# Minibinder variants against a Bacteroidales DUF3127 protein

The target was a DUF3127 domain-containing protein from Bacteroidales.

Target sequence: MEITGIIKKIYPLQEGTSKSTGNKWKSMEFLLETEDRYPQSACLQLMNDNCTRFEIKEGDKVKVQFDLKAREWDNKAYNTLNAWKVDKVQ

Starting binder: GNGSAAAEADAAAIMSMVMMFDSMMGNLRYAIEDGDSLEKLLDMLANMADVLANIREAIASSKLSSSQRRRLRREVRSLEREARAVRRLLD

The two are predicted to dock like this:
């Protein structure tokens, strides 16, 4: 899926390491707001190398390609909007 | 019950890792479509296997019931099958 808007906020990078495997992962989220008459917003997730390779900053206008995923557990739903491509727009 | 707060926290942590795996799988599929190097694709798969190991550990140490842990273990096996299927595309 695709959305275009302004990056309003980039939240701090989160990192983790498994005690048993030593595995490292990175995750960060950013808030995007559309430039529509009635703006909409989305929180998008970047995983691992994507946290750094798109070189985003607050105020950038971007086109984001992302996946929607939801999972249900114990009568609750969990959502993620995974951004897999980010292109800066003029 | 109860553990209801501890069990709920455990479930949320496990689901967060499951959703991280889903995001990594999506990124892997797009990296394949983009023609990324085999070395990068295999590194991505290795990282995903590590997340599955972390999920298994979290399930085993959780305050969830035995039936809840069995359900989550079934989800993990499904994730593993998906990763193996994608790995076969690289052969």
């Amino acid at each position: 899926m695709e959305i275009t808007g302004i990056i309003k906020k980039i939240y701090p990078l989160q990192e983790g390491t498994s005690k048993s495997t030593g595995n490292k992962w990175k995750s960060m989220e950013f808030l995007l707001e559309t430039e529509d008459r009635y703006p909409q917003s989305a929180c998008l997730q970047l995983m691992n190398d994507n946290c750094t390779r798109f070189e985003i900053k607050e105020g950038d206008k971007v086109k984001v390609q992302f996946d929607l995923k939801a999972r249900e557990w114990d009568n609750k739903a969990y959502n993620t909007l995974n951004a897999w491509k980010v292109d800066k727009v003029q | 019950g109860n553990g209801s707060a501890a069990a709920e926290a455990d479930a949320a942590a496990i689901m967060s890792m499951v959703m991280m795996f889903d995001s990594m799988m999506g990124n892997l599929r797009y990296a394949i479509e983009d023609g990324d190097s085999l070395e990068k694709l295999l590194d991505m798969l290795a990282n995903m296997a590590d997340v599955l190991a972390n999920i298994r550990e979290a399930i085993a140490s959780s305050k969830l019931s035995s039936s809840q842990r069995r359900r989550l273990r079934r989800e993990v096996r499904s994730l593993e099958r998906e990763a193996r299927a994608v790995r076969r595309l690289l052969d």

Every structure and effect reported here came from a computer model's view of the interface, not from measurement.

## Contacts with target Asn82 and Trp73

The first variant combined N27R, E57I and L72G. Binder Asn27, in helix 1, had hydrogen-bonded to target Asn82; Glu57, in helix 2, had no steady partner; and Leu72, in helix 3, had rested on target Trp73. With these substitutions in place, predicted engagement was far worse than for the starting design, which remained the incumbent. The binder could not be placed reliably, and no single substitution could be blamed.

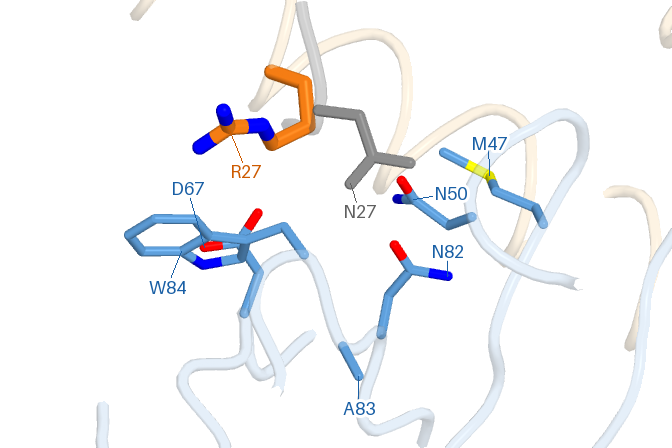
N27R near target Asn82 and Trp84, with the old side chain gray, the new one orange and target residues blue. Only one of the repeated predictions is pictured each time, with dashes for its possible hydrogen bonds; the text counts only contacts that most of the models share.

N27Q alone lengthened the binder amide that had bonded to target Asn82. This variant was expected to lose affinity. Its binding geometry was also uncertain, but the result suggested that the site suited asparagine's short reach.

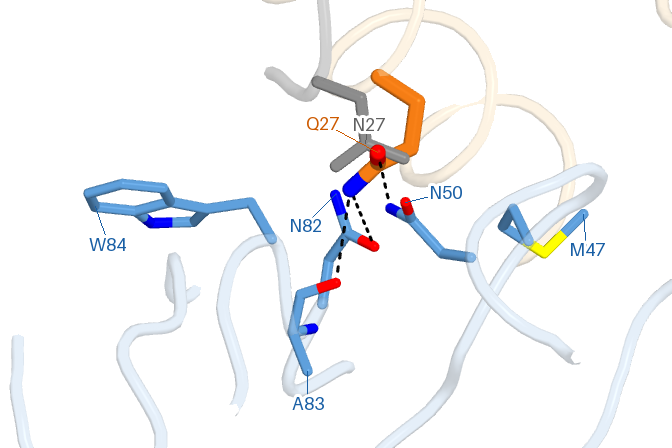
N27Q near target Met47, Asn82 and Trp84.

A11Q replaced a helix 1 alanine that had touched target Trp73. Per the model, it probably left recognition intact, and it was not kept. Gln11 retained that contact and hydrogen-bonded to target Tyr78, perhaps merely replacing bonds to water.

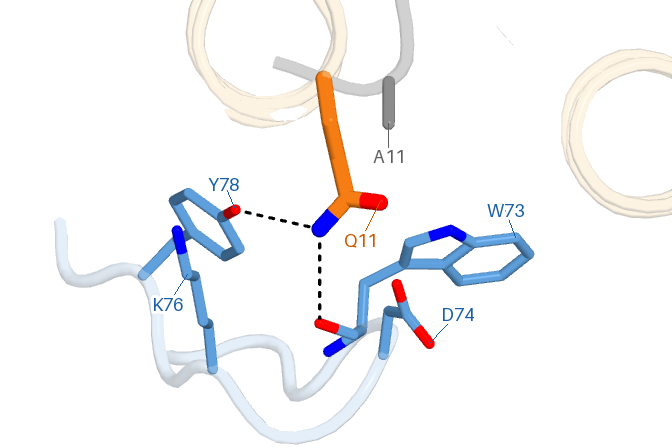
A11Q beside target Trp73 and Tyr78.

## Helix 2 and the target loop around Asn23

N47L changed a binder asparagine that had only grazed target Asn23. The variant was predicted to bind far more strongly and became the incumbent. Leu47 lay against target Trp25 and Asn48, and binder Asp50 gained a hydrogen bond to target Ser18. A nonpolar side chain probably filled space that the amide had used poorly, at a lower cost in shedding water.

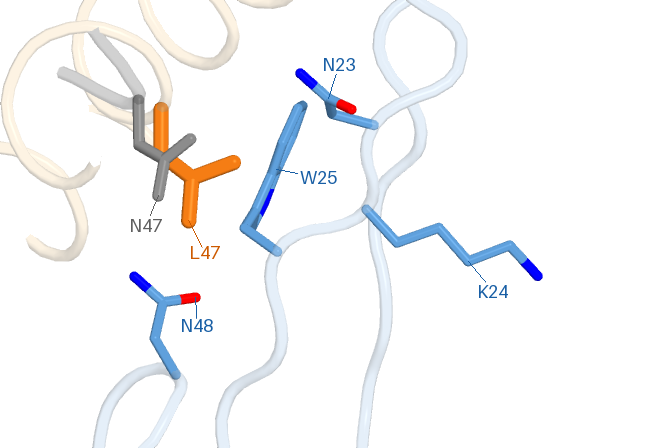
N47L among target Asn23, Lys24, Trp25 and Asn48.

D50E extended a binder aspartate that had hydrogen-bonded to target Ser18, Thr21 and Asn23 and touched Trp25. The modelled hold on the target tightened, and the substitution was carried forward. Glu50 kept only the Ser18 bond, while binder Leu47 reached target Asn23 and Lys24, and binder Asn54 bonded to target Thr17. The longer acid may have let its neighbours settle better against the loop.

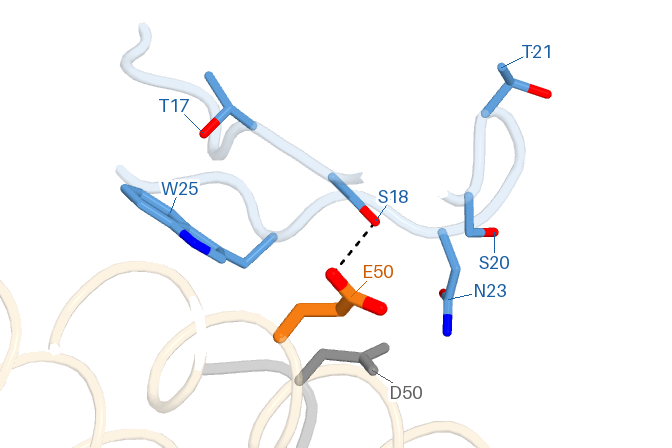
D50E beside target Ser18, Thr21 and Asn23.

## Target Trp73 and the strands under helix 1

R71Q removed the charge from a binder helix 3 arginine that had lain against target Trp73. It was classed as neutral for predicted affinity and was not adopted. Gln71 hydrogen-bonded to the same tryptophan, apparently an even trade.

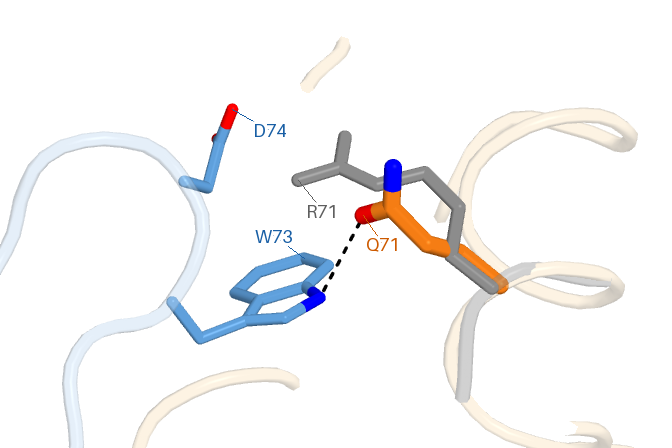
Binder R71Q near target Trp73 and Asp74.

M19Q, S23G and G26S came together in helix 1. Binder Met19 had covered target Lys69, Ala70, Arg71 and Thr80. Binder Ser23 had hydrogen-bonded to target Gln45 and met Asn82 through packing and a backbone bond, while Gly26 had no steady contact. With all three in place, the target was engaged less well in the model than by the incumbent.

Gln19 bonded to target Gln45, Asn79 and Thr80 but lost most of methionine's packing. Gly23 kept only the backbone bond, and Ser26 bonded to target Asp67 and Asn82. The added polar contacts apparently did not repay the losses.

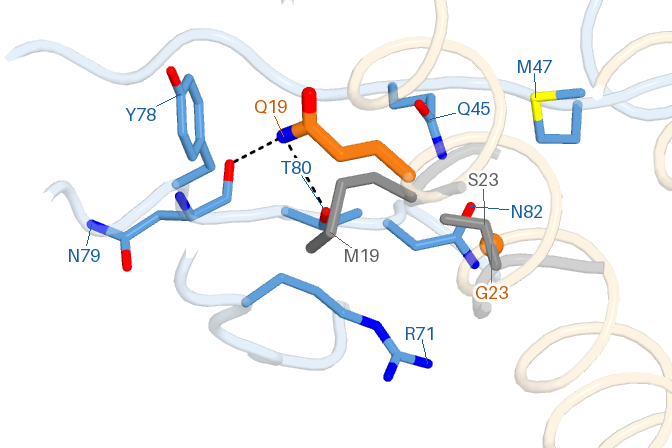
M19Q and S23G facing target Gln45, Arg71, Thr80 and Asn82.

S23G by itself removed the binder side chain that had met target Gln45 and Asn82. This variant was expected to lose a great deal of affinity. Again only the backbone bond to Asn82 survived. Both the missing hydroxyl and glycine's tendency to loosen helices may have mattered, and the previous variant's other substitutions had perhaps softened the effect.

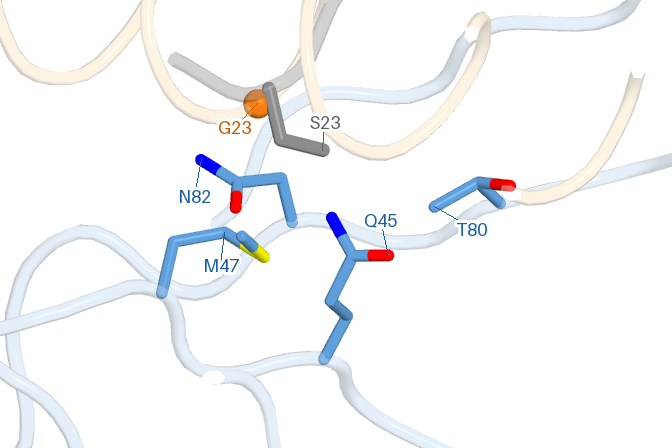
S23G facing target Gln45 and Asn82.

R71N put a short amide where binder Arg71 had touched target Trp73. Per the model, recognition was probably unchanged, and the incumbent stayed. Like glutamine, Asn71 hydrogen-bonded to Trp73, suggesting that neither arginine's length nor its charge was needed.

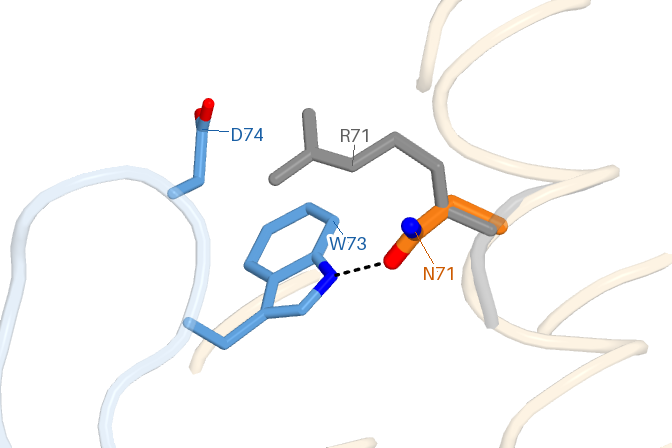
Binder R71N near target Trp73 and Asp74.

## Helices 1 and 2, from target Tyr78 to Trp25

The next variant carried M15F, A46M and E57D. Binder Met15, in helix 1, had nestled among target Arg71, Trp73 and Tyr78; in helix 2, Ala46 and Glu57 had brushed target Asn23 and Thr17, respectively. Predicted binding was far weaker than the incumbent's.

Phe15 kept methionine's partners and added target Glu72, while Met46 and Asp57 stayed peripheral. However, binder Met19 lost contact with target Lys69 and Ala70. The rigid ring may have displaced helix 1, although M15F was never tested alone.

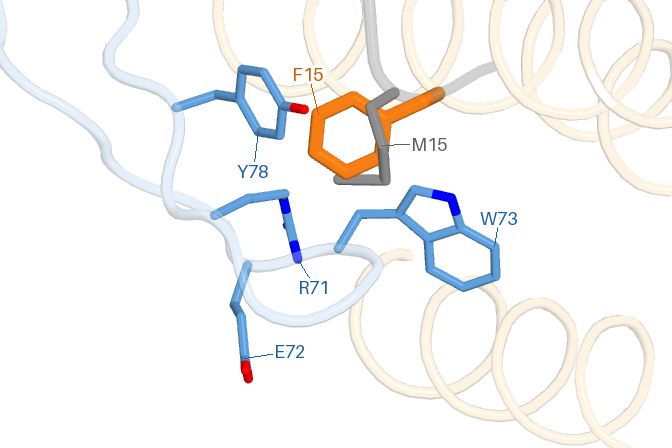
M15F among target Arg71, Glu72, Trp73 and Tyr78.

L47N restored asparagine where the binder's leucine had contacted target Asn23, Lys24 and Asn48. The computed hold became far looser, so leucine stayed. Asn47 only skimmed the target, and binder Asn54 lost its hydrogen bonds to target Thr17 and Trp25. This supported the idea that leucine seated helix 2 against the loop.

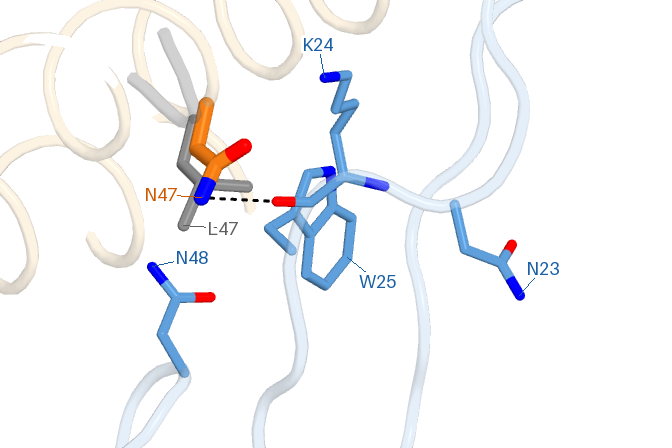
L47N among target Asn23, Lys24, Trp25 and Asn48.

M20K, G26S and Q68K were made together. Binder Met20 had lain across target Trp25, Ser27 and Met47; binder Gly26 had no steady partner; and Gln68, in helix 3, had touched target Trp73. The model classed the variant as affinity-enhancing, and it became the incumbent.

Lys20 preserved methionine's packing and added a hydrogen bond to target Gln14. Lys68 stayed on Trp73 and formed a salt bridge with target Asp74, while Ser26 made only slight contact with target Asp67 and Asn82. Each lysine plausibly offered a nonpolar stem and a useful charged tip, but the individual contributions were not separated.

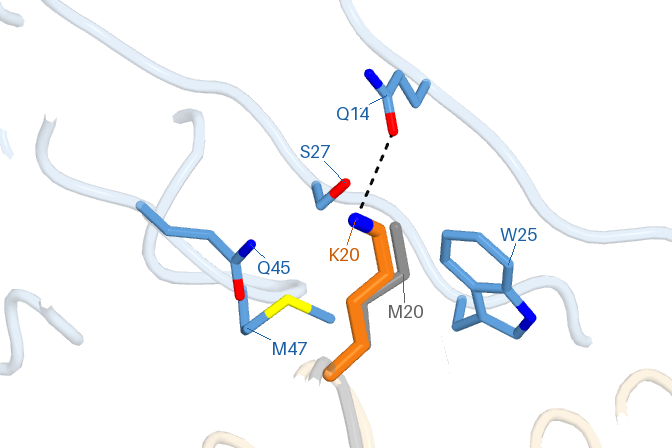
M20K near target Gln14, Trp25, Ser27 and Met47.

S23L put a larger, nonpolar residue where binder Ser23 had bonded to target Gln45 and touched Asn82. With it in place, predicted engagement was worse than the incumbent's. Leu23 contacted target Gln45, Met47, Lys69, Thr80 and Asn82 but, like glycine, lacked the bond to Gln45. A small hydroxyl seemed to suit this partly polar site better than broader packing did.

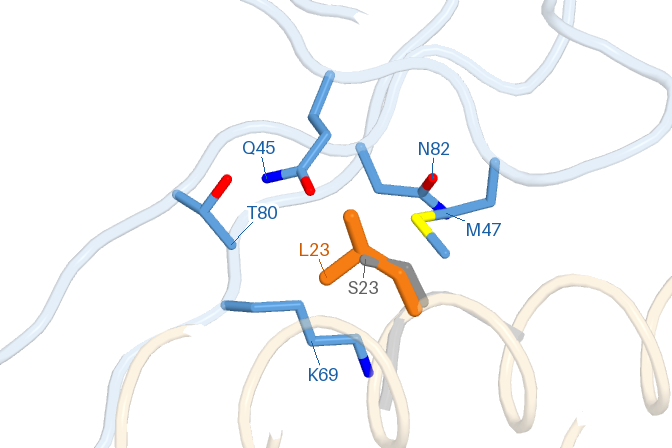
S23L among target Gln45, Met47, Lys69, Thr80 and Asn82.

## Around target Arg71, Trp73 and Lys19

E75L replaced a helix 3 glutamate that had formed a salt bridge with target Arg71. The variant was expected to keep the incumbent's affinity and was not adopted. Leu75 scarcely reached the arginine. The bridge may have been dispensable because binder Asp22 also paired with that residue.

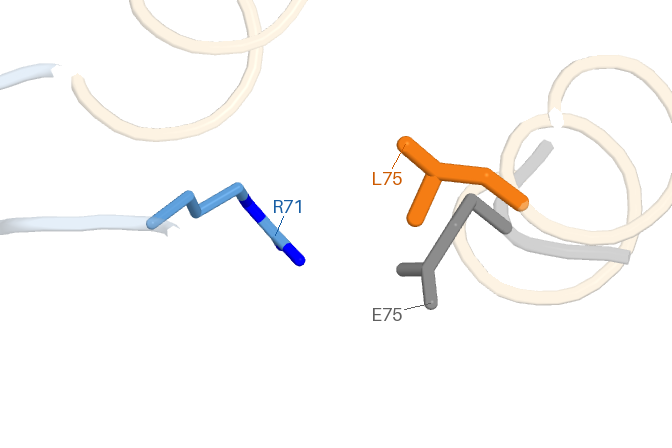
E75L beside target Arg71.

A11G removed the binder methyl group that had rested on target Trp73. Per the model, recognition probably remained intact, and alanine was retained. Gly11 hardly met the ring; together with A11Q, this suggested that the contact contributed little.

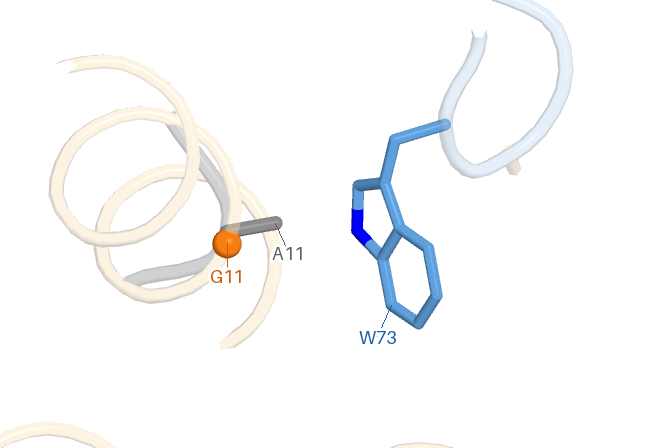
A11G beside target Trp73.

E57D shortened a binder glutamate that had lightly touched target Thr17 and Lys19. Predicted binding was on par with the incumbent, which stayed. Asp57 formed a salt bridge with Lys19, possibly too exposed to water to help. This made E57D an unlikely cause of the earlier loss alongside M15F and A46M.

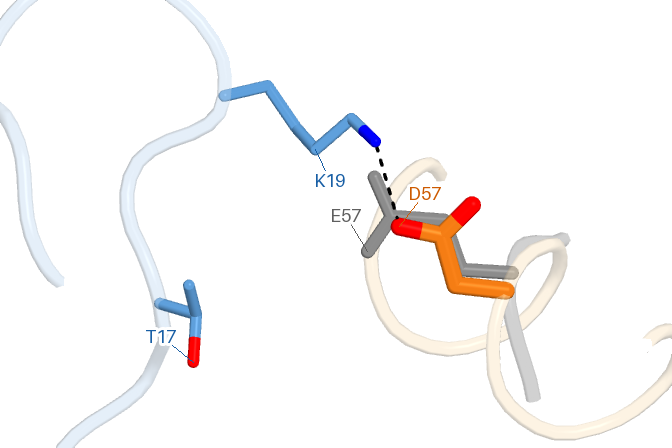
E57D near target Thr17 and Lys19.

## The whole interface

The best design carried M20K, G26S, N47L, D50E and Q68K. It was predicted to bind far better than the start, with a confidently modelled interface.

Final binder: GNGSAAAEADAAAIMSMVMKFDSMMSNLRYAIEDGDSLEKLLDMLALMAEVLANIREAIASSKLSSSKRRRLRREVRSLEREARAVRRLLD

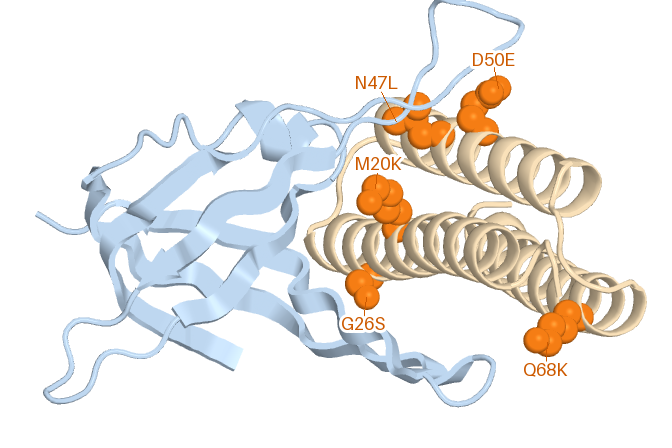
The final complex, with the target pale blue, the binder pale orange and side chains that differ from the start as orange spheres.

On binder helix 2, the predictions favored nonpolar leucine at 47, against target Asn23, Lys24 and Asn48, and glutamate over aspartate at 50, facing target Ser18. On helix 1, they favored small polar residues: Ser23 for target Gln45 and Asn27 for target Asn82. Evidence from combined substitutions alone also supported flexible methionines at binder positions 15 and 19, and lysines at 20 and 68, within reach of target Gln14 and Asp74.

Binder positions 11, 57, 71 and 75 tolerated the single substitutions tried, and new polar bonds there brought no predicted gain. The predictions argued against asparagine at 47, glycine or leucine at 23, a longer side chain at 27, and combinations that stripped packing from position 19.